# Mutating a nanobody against an ASCH domain protein

The starting design is a 113-residue nanobody bound, in the model, to an ASCH domain-containing protein from the Parcubacteria group. All structures and binding changes here are computational predictions, not observations.

Target: MHKMNLQQQPFEQIRDGLKSIETRLNDEKRQSLKVGDEIEFCLNSDKSQRIDVKVLDLIKLASFEELLDTFSASDFGAKDKNDFLIRVRKIYTKEEEEKSGVLGIKIQVIP

Starting design: DVQLQASGGGSVQAGGSLRLSCVASQNISSFKTMGWYRQVPGSQRERVALITKKGTNYAGSVEGRFTISRDNAKNSIYLQMNNLKPEDSAVYYCRAYSGREYWGQGTQVTVSS

A model of the two together, with the target as the first chain:
Amino acid sequence: MHKMNLQQQPFEQIRDGLKSIETRLNDEKRQSLKVGDEIEFCLNSDKSQRIDVKVLDLIKLASFEELLDTFSASDFGAKDKNDFLIRVRKIYTKEEEEKSGVLGIKIQVIP
Amino acid sequence: DVQLQASGGGSVQAGGSLRLSCVASQNISSFKTMGWYRQVPGSQRERVALITKKGTNYAGSVEGRFTISRDNAKNSIYLQMNNLKPEDSAVYYCRAYSGREYWGQGTQVTVSS
Repeated sequence: MHKMNLQQQPFEQIRDGLKSIETRLNDEKRQSLKVGDEIEFCLNSDKSQRIDVKVLDLIKLASFEELLDTFSASDFGAKDKNDFLIRVRKIYTKEEEEKSGVLGIKIQVIP
Repeated sequence: DVQLQASGGGSVQAGGSLRLSCVASQNISSFKTMGWYRQVPGSQRERVALITKKGTNYAGSVEGRFTISRDNAKNSIYLQMNNLKPEDSAVYYCRAYSGREYWGQGTQVTVSS
């Protein structure tokens, strides 16, 4: 079981089935994930709120733009490509993205 | 307008190999992403392999068995499929993306045990 934290909006979107792909830098911690693994997502503002998910697919690419070339913005819980890029730029710098690459984590909520 | 023609499908025994080809009607260096997808009846089309300007990407179920490659001179991408399994049976589609997406018509792969 892997443990990860989410901000409010992505937490609610995953809970409600509106976001099927979570995105992270493909750093050393993320490289331990395997298809079939389970992830416990905890809400940053209230760690008693948790969602368990199963990893269905792992998509390693060089950039968030390559993820948008491959999947629709709605898969990430974004209205459009610009909305997605604005959100990821608030969290990650271009330098971090270039150093590590990105990971799309396709998930299914475990009831 | 961009056209993609996929070919090279066929029937093989399990453990066999096939090589798929996808020929584009324009210079493929202009695409940001190309790739192969597959679909069985009643299921969603799934990613098999991608090739981008930065590298390649494979679905976990085919990694180590399939290899995507590009030949700019022939405006083509290829999928070398080795050690084929019955679960690889599907219609294989090529995709190209450069702000719009384009799909080929598909080529059938059938792997018998």

Numbering is sequential along each chain, not an antibody scheme, and all mutations are in the binder.

The binder's CDR1 Lys32 and framework Arg47 form salt bridges with target Asp69 and Asp57, respectively. In CDR2, Thr52 hydrogen-bonds to target Glu66, Lys54 rests on target Ala62, and Asn57 reaches target Lys60 and Leu61. In CDR3, Arg95 bonds to the backbone of target Asp69, while Tyr97 lies against that residue and bonds to target Lys81. This is the first working design against which variants are compared.

## Asn50, Asn54 and Glu57

Q: What happens with asparagine in place of both Leu50 and Lys54, and glutamate in place of Asn57?

A: The predicted loss is large, and no reliable pose emerges. These CDR2 positions had touched target Leu61, Ala62 and their neighbours, a partly nonpolar patch that may disfavor the new polar groups.

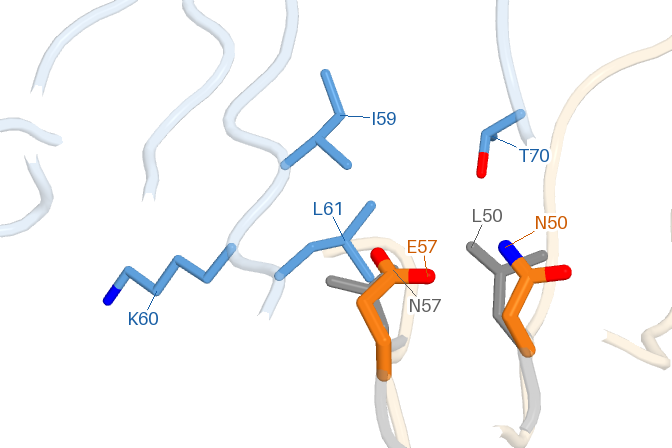
Glu57 and Asn50 (orange; old side chains gray) on the earlier pose, near target Ile59, Lys60, Leu61 and Thr70 (blue). These views use one predicted model apiece and draw its polar contacts as dashes; the description keeps to bonds found in a majority of the models.

## Phe50, Arg52 and Leu97

Q: What about phenylalanine in place of Leu50, arginine in place of Thr52 and leucine in place of Tyr97?

A: Predicted binding is reduced. Phe50 covers target Ile59, Leu61 and Thr70, Arg52 pairs with target Glu66, and Leu97 meets target Thr70 and Phe71. These additions may not offset the lost contacts with target Lys81 and Ala62.

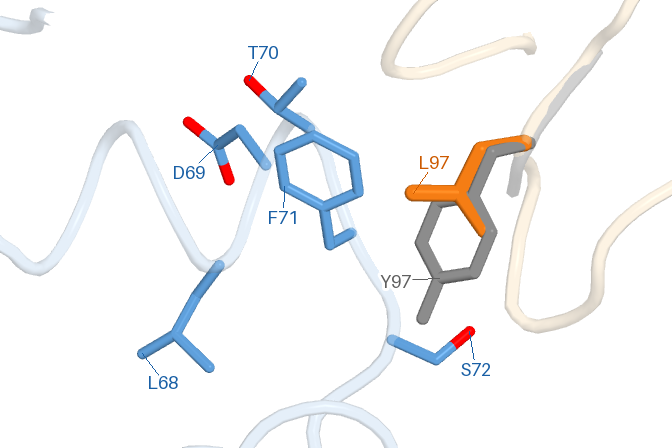
Leu97 near target Asp69, Thr70 and Phe71, with the old binder overlaid.

## Asn32, Asn52 and Ser97

Q: How does asparagine in place of both Lys32 and Thr52 fare, with serine in place of Tyr97?

A: The predicted effect is strongly negative, and the binder's placement becomes uncertain. Removing the charge and the ring that held target Asp69 is a plausible cause.

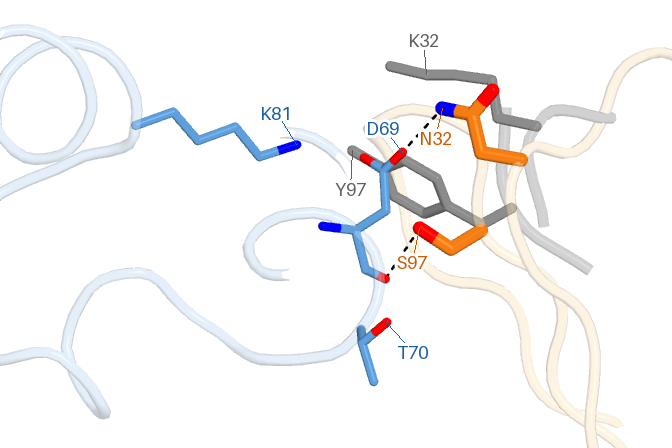
Asn32 and Ser97 with target Asp69, Thr70 and Lys81.

## Phe97

Q: What does phenylalanine in place of Tyr97 do?

A: It brings a large predicted loss. The ring still lies against target Asp69, but without a hydroxyl it cannot bond to target Lys81, a link that seems important in this pose.

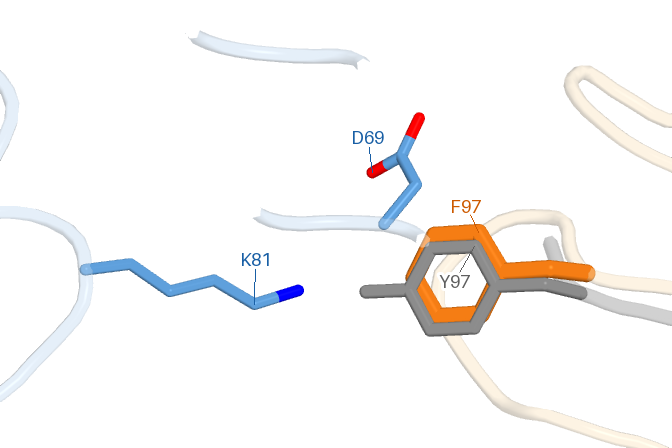
Phe97 with target Asp69 and Lys81.

## Gly97

Q: And glycine in place of Tyr97?

A: Predicted binding is sharply reduced, with no dependable pose. Glycine has no side chain to cover target Asp69 or reach target Lys81.

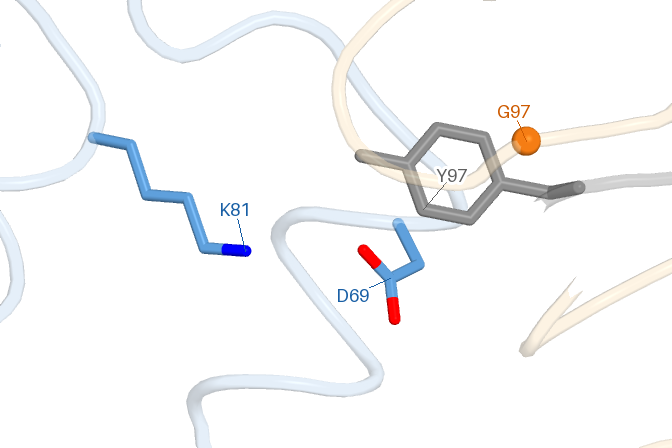
Gly97 with target Asp69 and Lys81.

## Glu29, Arg30 and Ser52

Q: What follows from glutamate in place of Ser29, arginine in place of Ser30 and serine in place of Thr52?

A: A large predicted loss follows. The two CDR1 positions make no lasting contact before or after. The binder shifts, and Ser52 lacks threonine's hold on target Glu66, which may contribute.

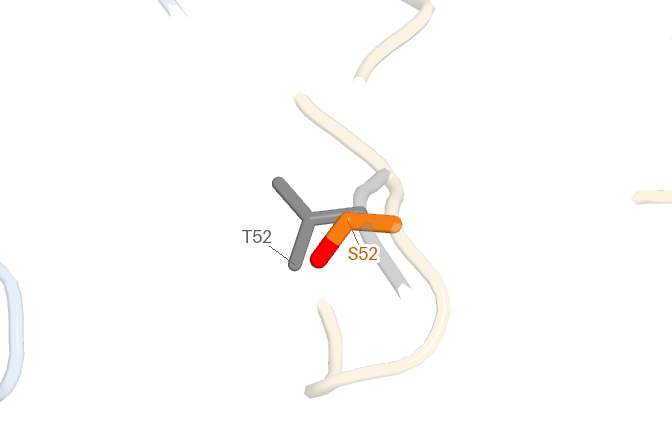
Ser52 with the old binder overlaid and no target residue close enough to draw.

## Thr34, Asp52 and Gly97

Q: How about threonine in place of Met34, aspartate in place of Thr52 and glycine in place of Tyr97?

A: The predicted effect is strongly negative, leaving no credible pose. Gly97 did this alone, and Asp52 may also repel target Glu66. Met34 had no stable target contact.

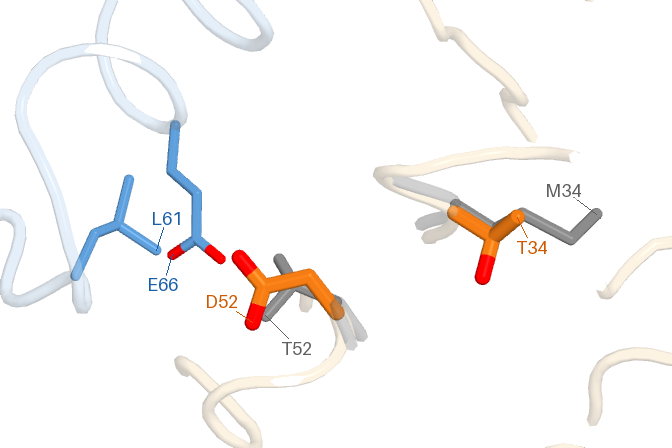
Asp52 and Thr34 on the earlier pose, with target Leu61 and Glu66.

## Ile50, Tyr57 and His97

Q: What comes of isoleucine in place of Leu50, tyrosine in place of Asn57 and histidine in place of Tyr97?

A: Predicted binding is greatly reduced. Ile50 meets target Thr70, and His97 bonds to the backbone of target Asp69. However, the bond to target Lys81 disappears, and Tyr57 only leans on target Lys60 and Leu61, losing asparagine's backbone bond.

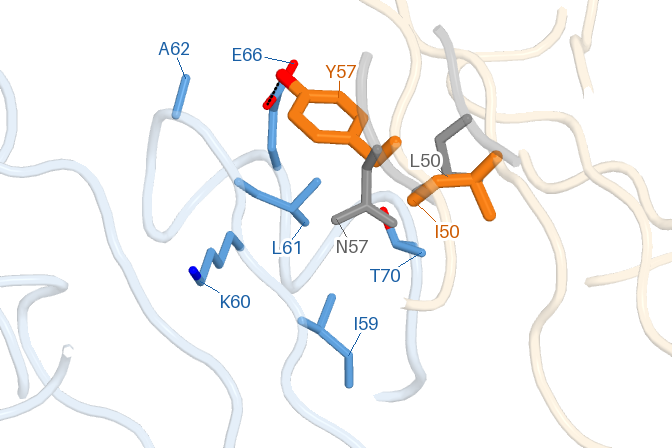
Tyr57 and Ile50 with target Lys60, Leu61 and Thr70.

## Thr55

Q: What does threonine in place of Gly55 change?

A: The result is a predicted loss. This CDR2 position gains contact with target Leu61 as Asn57 loses it, and Leu50 settles against target Thr70. These exchanges do not clearly explain the decline.

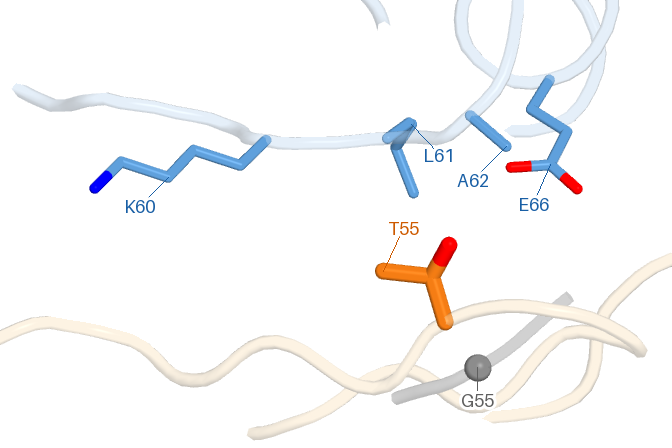
Thr55 with target Leu61, Ala62 and Glu66.

## Arg32, Ser52 and Lys101

Q: What about arginine in place of Lys32, serine in place of Thr52 and lysine in place of Glu101?

A: The predicted loss is large, with no trustworthy pose. Arginine keeps the charge facing target Asp69, and Glu101 had no lasting contact. Ser52 again accompanies a loss, though it is never tested alone.

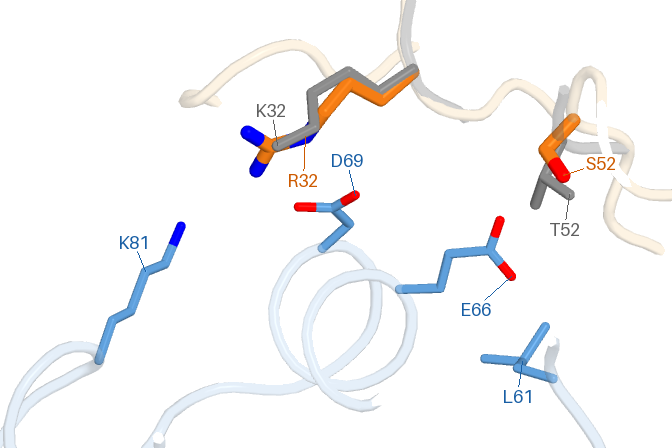
Arg32 and Ser52 on the earlier pose, with target Glu66 and Asp69.

## Trp50

Q: What happens with tryptophan in place of Leu50?

A: Predicted binding is heavily reduced, and no clear pose remains. Leucine only grazed target Leu61 and Thr70, but the space may be too small for tryptophan's double ring.

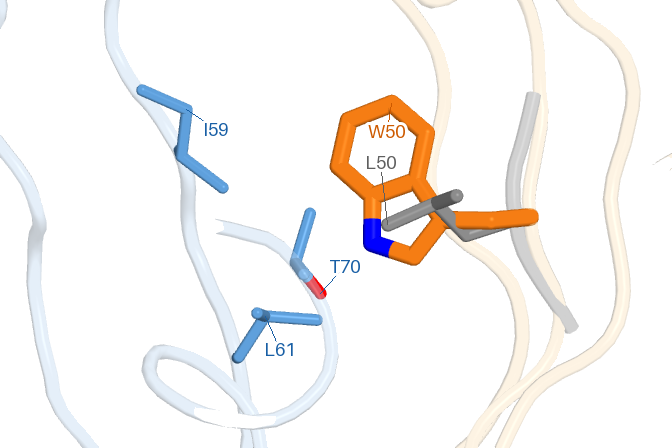
Trp50 on the earlier pose, near target Ile59, Leu61 and Thr70.

## Ser33, Thr55 and Phe97

Q: How does serine in place of Thr33 fare, with threonine in place of Gly55 and phenylalanine in place of Tyr97?

A: Predicted binding is improved, and this becomes the working design. In CDR1, Thr33 had only brushed target Asp69, whereas Ser33 sits against target Thr70. Thr55 touches target Leu61 and bonds to target Glu66, and Phe97 spreads across target Asp69, Thr70, Phe71 and Ser72. Arg95 moves its backbone bond to target Thr70, while Lys54 and Asn57 lose some packing.

Thr55 and Phe97 each gave a predicted loss alone, so the combination matters. Perhaps the smaller serine lets the binder settle where both become useful.

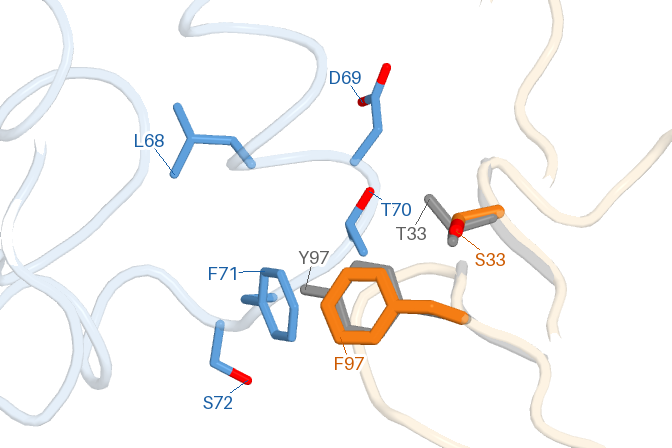
Phe97 and Ser33 near target Asp69, Thr70, Phe71 and Ser72, with the old binder overlaid.

## Tyr33

Q: What does tyrosine in place of Ser33 do?

A: The predicted effect is strongly negative, without a reliable pose. Serine sat directly against target Thr70, where a ring probably cannot fit.

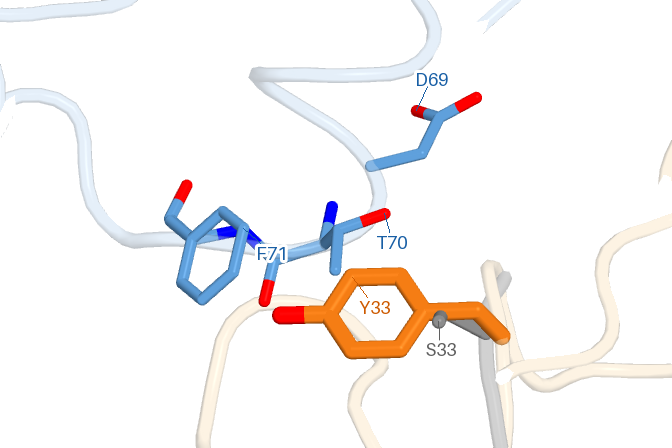
Tyr33 on the earlier pose, near target Asp69, Thr70 and Phe71.

## Asn32, Asp33 and Pro99

Q: What about asparagine in place of Lys32, aspartate in place of Ser33 and proline in place of Gly99?

A: There is a large predicted loss, and placement is uncertain. Positions 32 and 33 had touched target Asp69 and Thr70, and their more negative charge may repel that aspartate. Gly99 made no stable contact, though proline could distort CDR3.

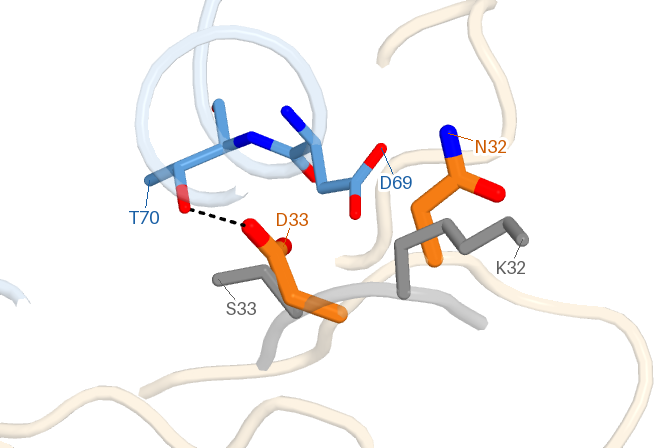
Asp33 and Asn32 with target Asp69 and Thr70.

## Met50, Tyr54 and Ile55

Q: What follows from methionine in place of Leu50, tyrosine in place of Lys54 and isoleucine in place of Thr55?

A: Predicted binding is much reduced. Met50 adds contact with target Leu61, and Tyr54, like lysine, only skims target Glu66. Ile55 cannot hydrogen-bond to that glutamate, and Ser33 leaves target Thr70, either of which may matter.

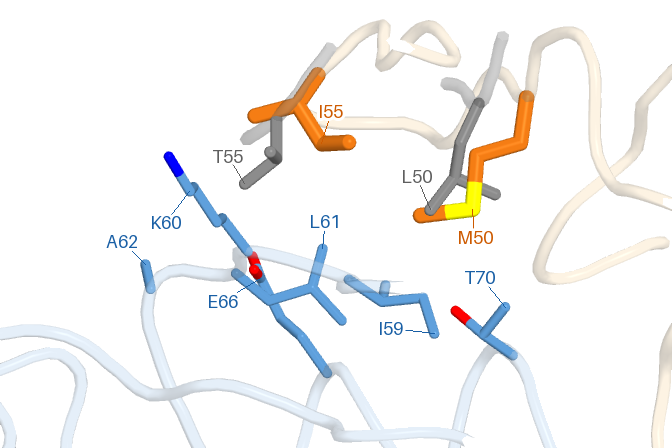
Met50 and Ile55 with target Leu61, Glu66 and Thr70.

## Ser57

Q: What happens with serine in place of Asn57?

A: There is a predicted gain, and the working design takes on Ser57. Serine keeps the bond to the backbone of target Lys60, while Ser33 gains one to target Thr70. The shorter side chain may allow a closer fit.

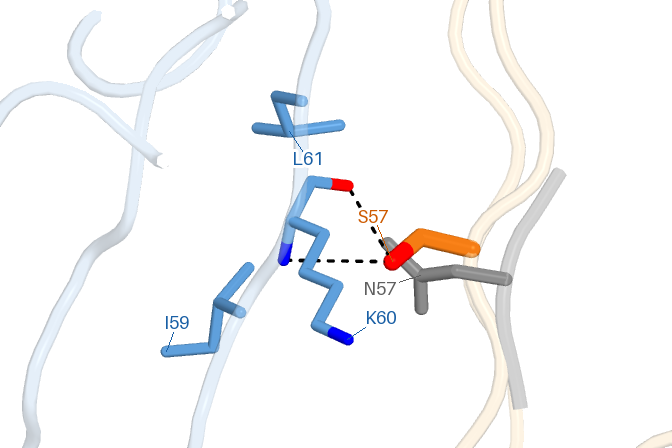
Ser57 with target Ile59, Lys60 and Leu61.

## Leu33

Q: How does leucine in place of Ser33 fare?

A: The predicted loss is large. Leucine touches target Asp69 instead of bonding to target Thr70. Thr55 loses target Glu66, and Arg95 returns to the backbone of target Asp69, suggesting that bulk here undoes the newer arrangement.

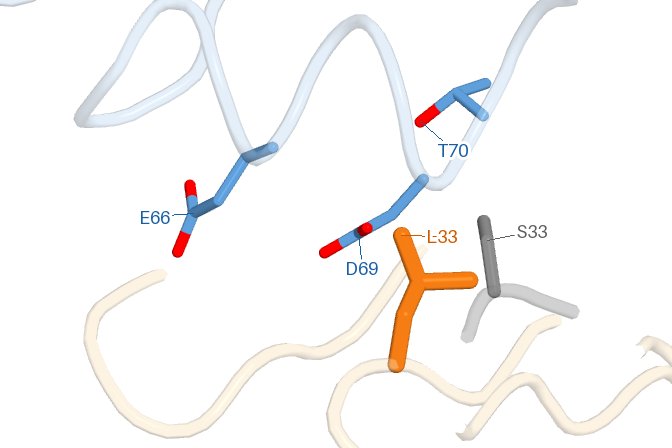
Leu33 with target Glu66, Asp69 and Thr70.

## Tyr97

Q: What does tyrosine in place of Phe97 change?

A: Predicted binding is essentially unchanged, so Phe97 stays. The ring covers much the same surface and adds backbone bonds to target Phe71 and Ser72, while Ser33 trades its bond with target Thr70 for one with the backbone of target Asp69. The hydroxyl now seems optional.

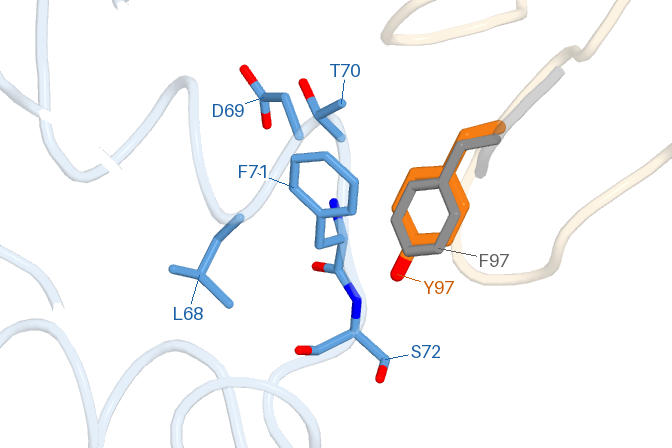
Tyr97 with target Asp69, Thr70, Phe71 and Ser72.

## What the target wants

The best design carries Ser33, Thr55, Ser57 and Phe97. Its predicted binding is greatly improved over the start, and its interface is modelled with confidence.

Final design: DVQLQASGGGSVQAGGSLRLSCVASQNISSFKSMGWYRQVPGSQRERVALITKKTTSYAGSVEGRFTISRDNAKNSIYLQMNNLKPEDSAVYYCRAFSGREYWGQGTQVTVSS

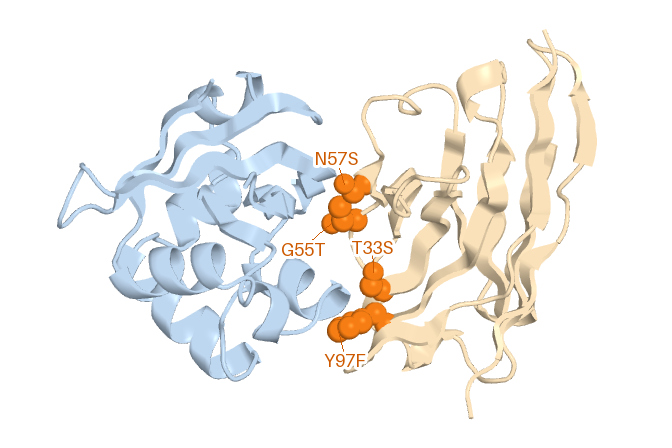
The final complex, target pale blue and binder pale orange, with changed side chains as orange spheres.

The predictions favor small hydroxyl-bearing side chains: Ser33 against target Thr70, Thr52 and Thr55 at target Glu66, and Ser57 at the backbone of target Lys60. Position 97 suits phenylalanine or tyrosine lying across target Asp69 to Ser72, with phenylalanine favored only alongside the other mutations. Lys32 against target Asp69, Arg47 paired with target Asp57 and Arg95 at the backbone of target Thr70 complete the interface, though none was mutated alone.

The predictions disfavor bulk at 33, tryptophan at 50 and glycine at 97. Mutating Thr52 or adding acids near target Glu66 and Asp69 also looks unfavorable, although that evidence comes only from combined mutations.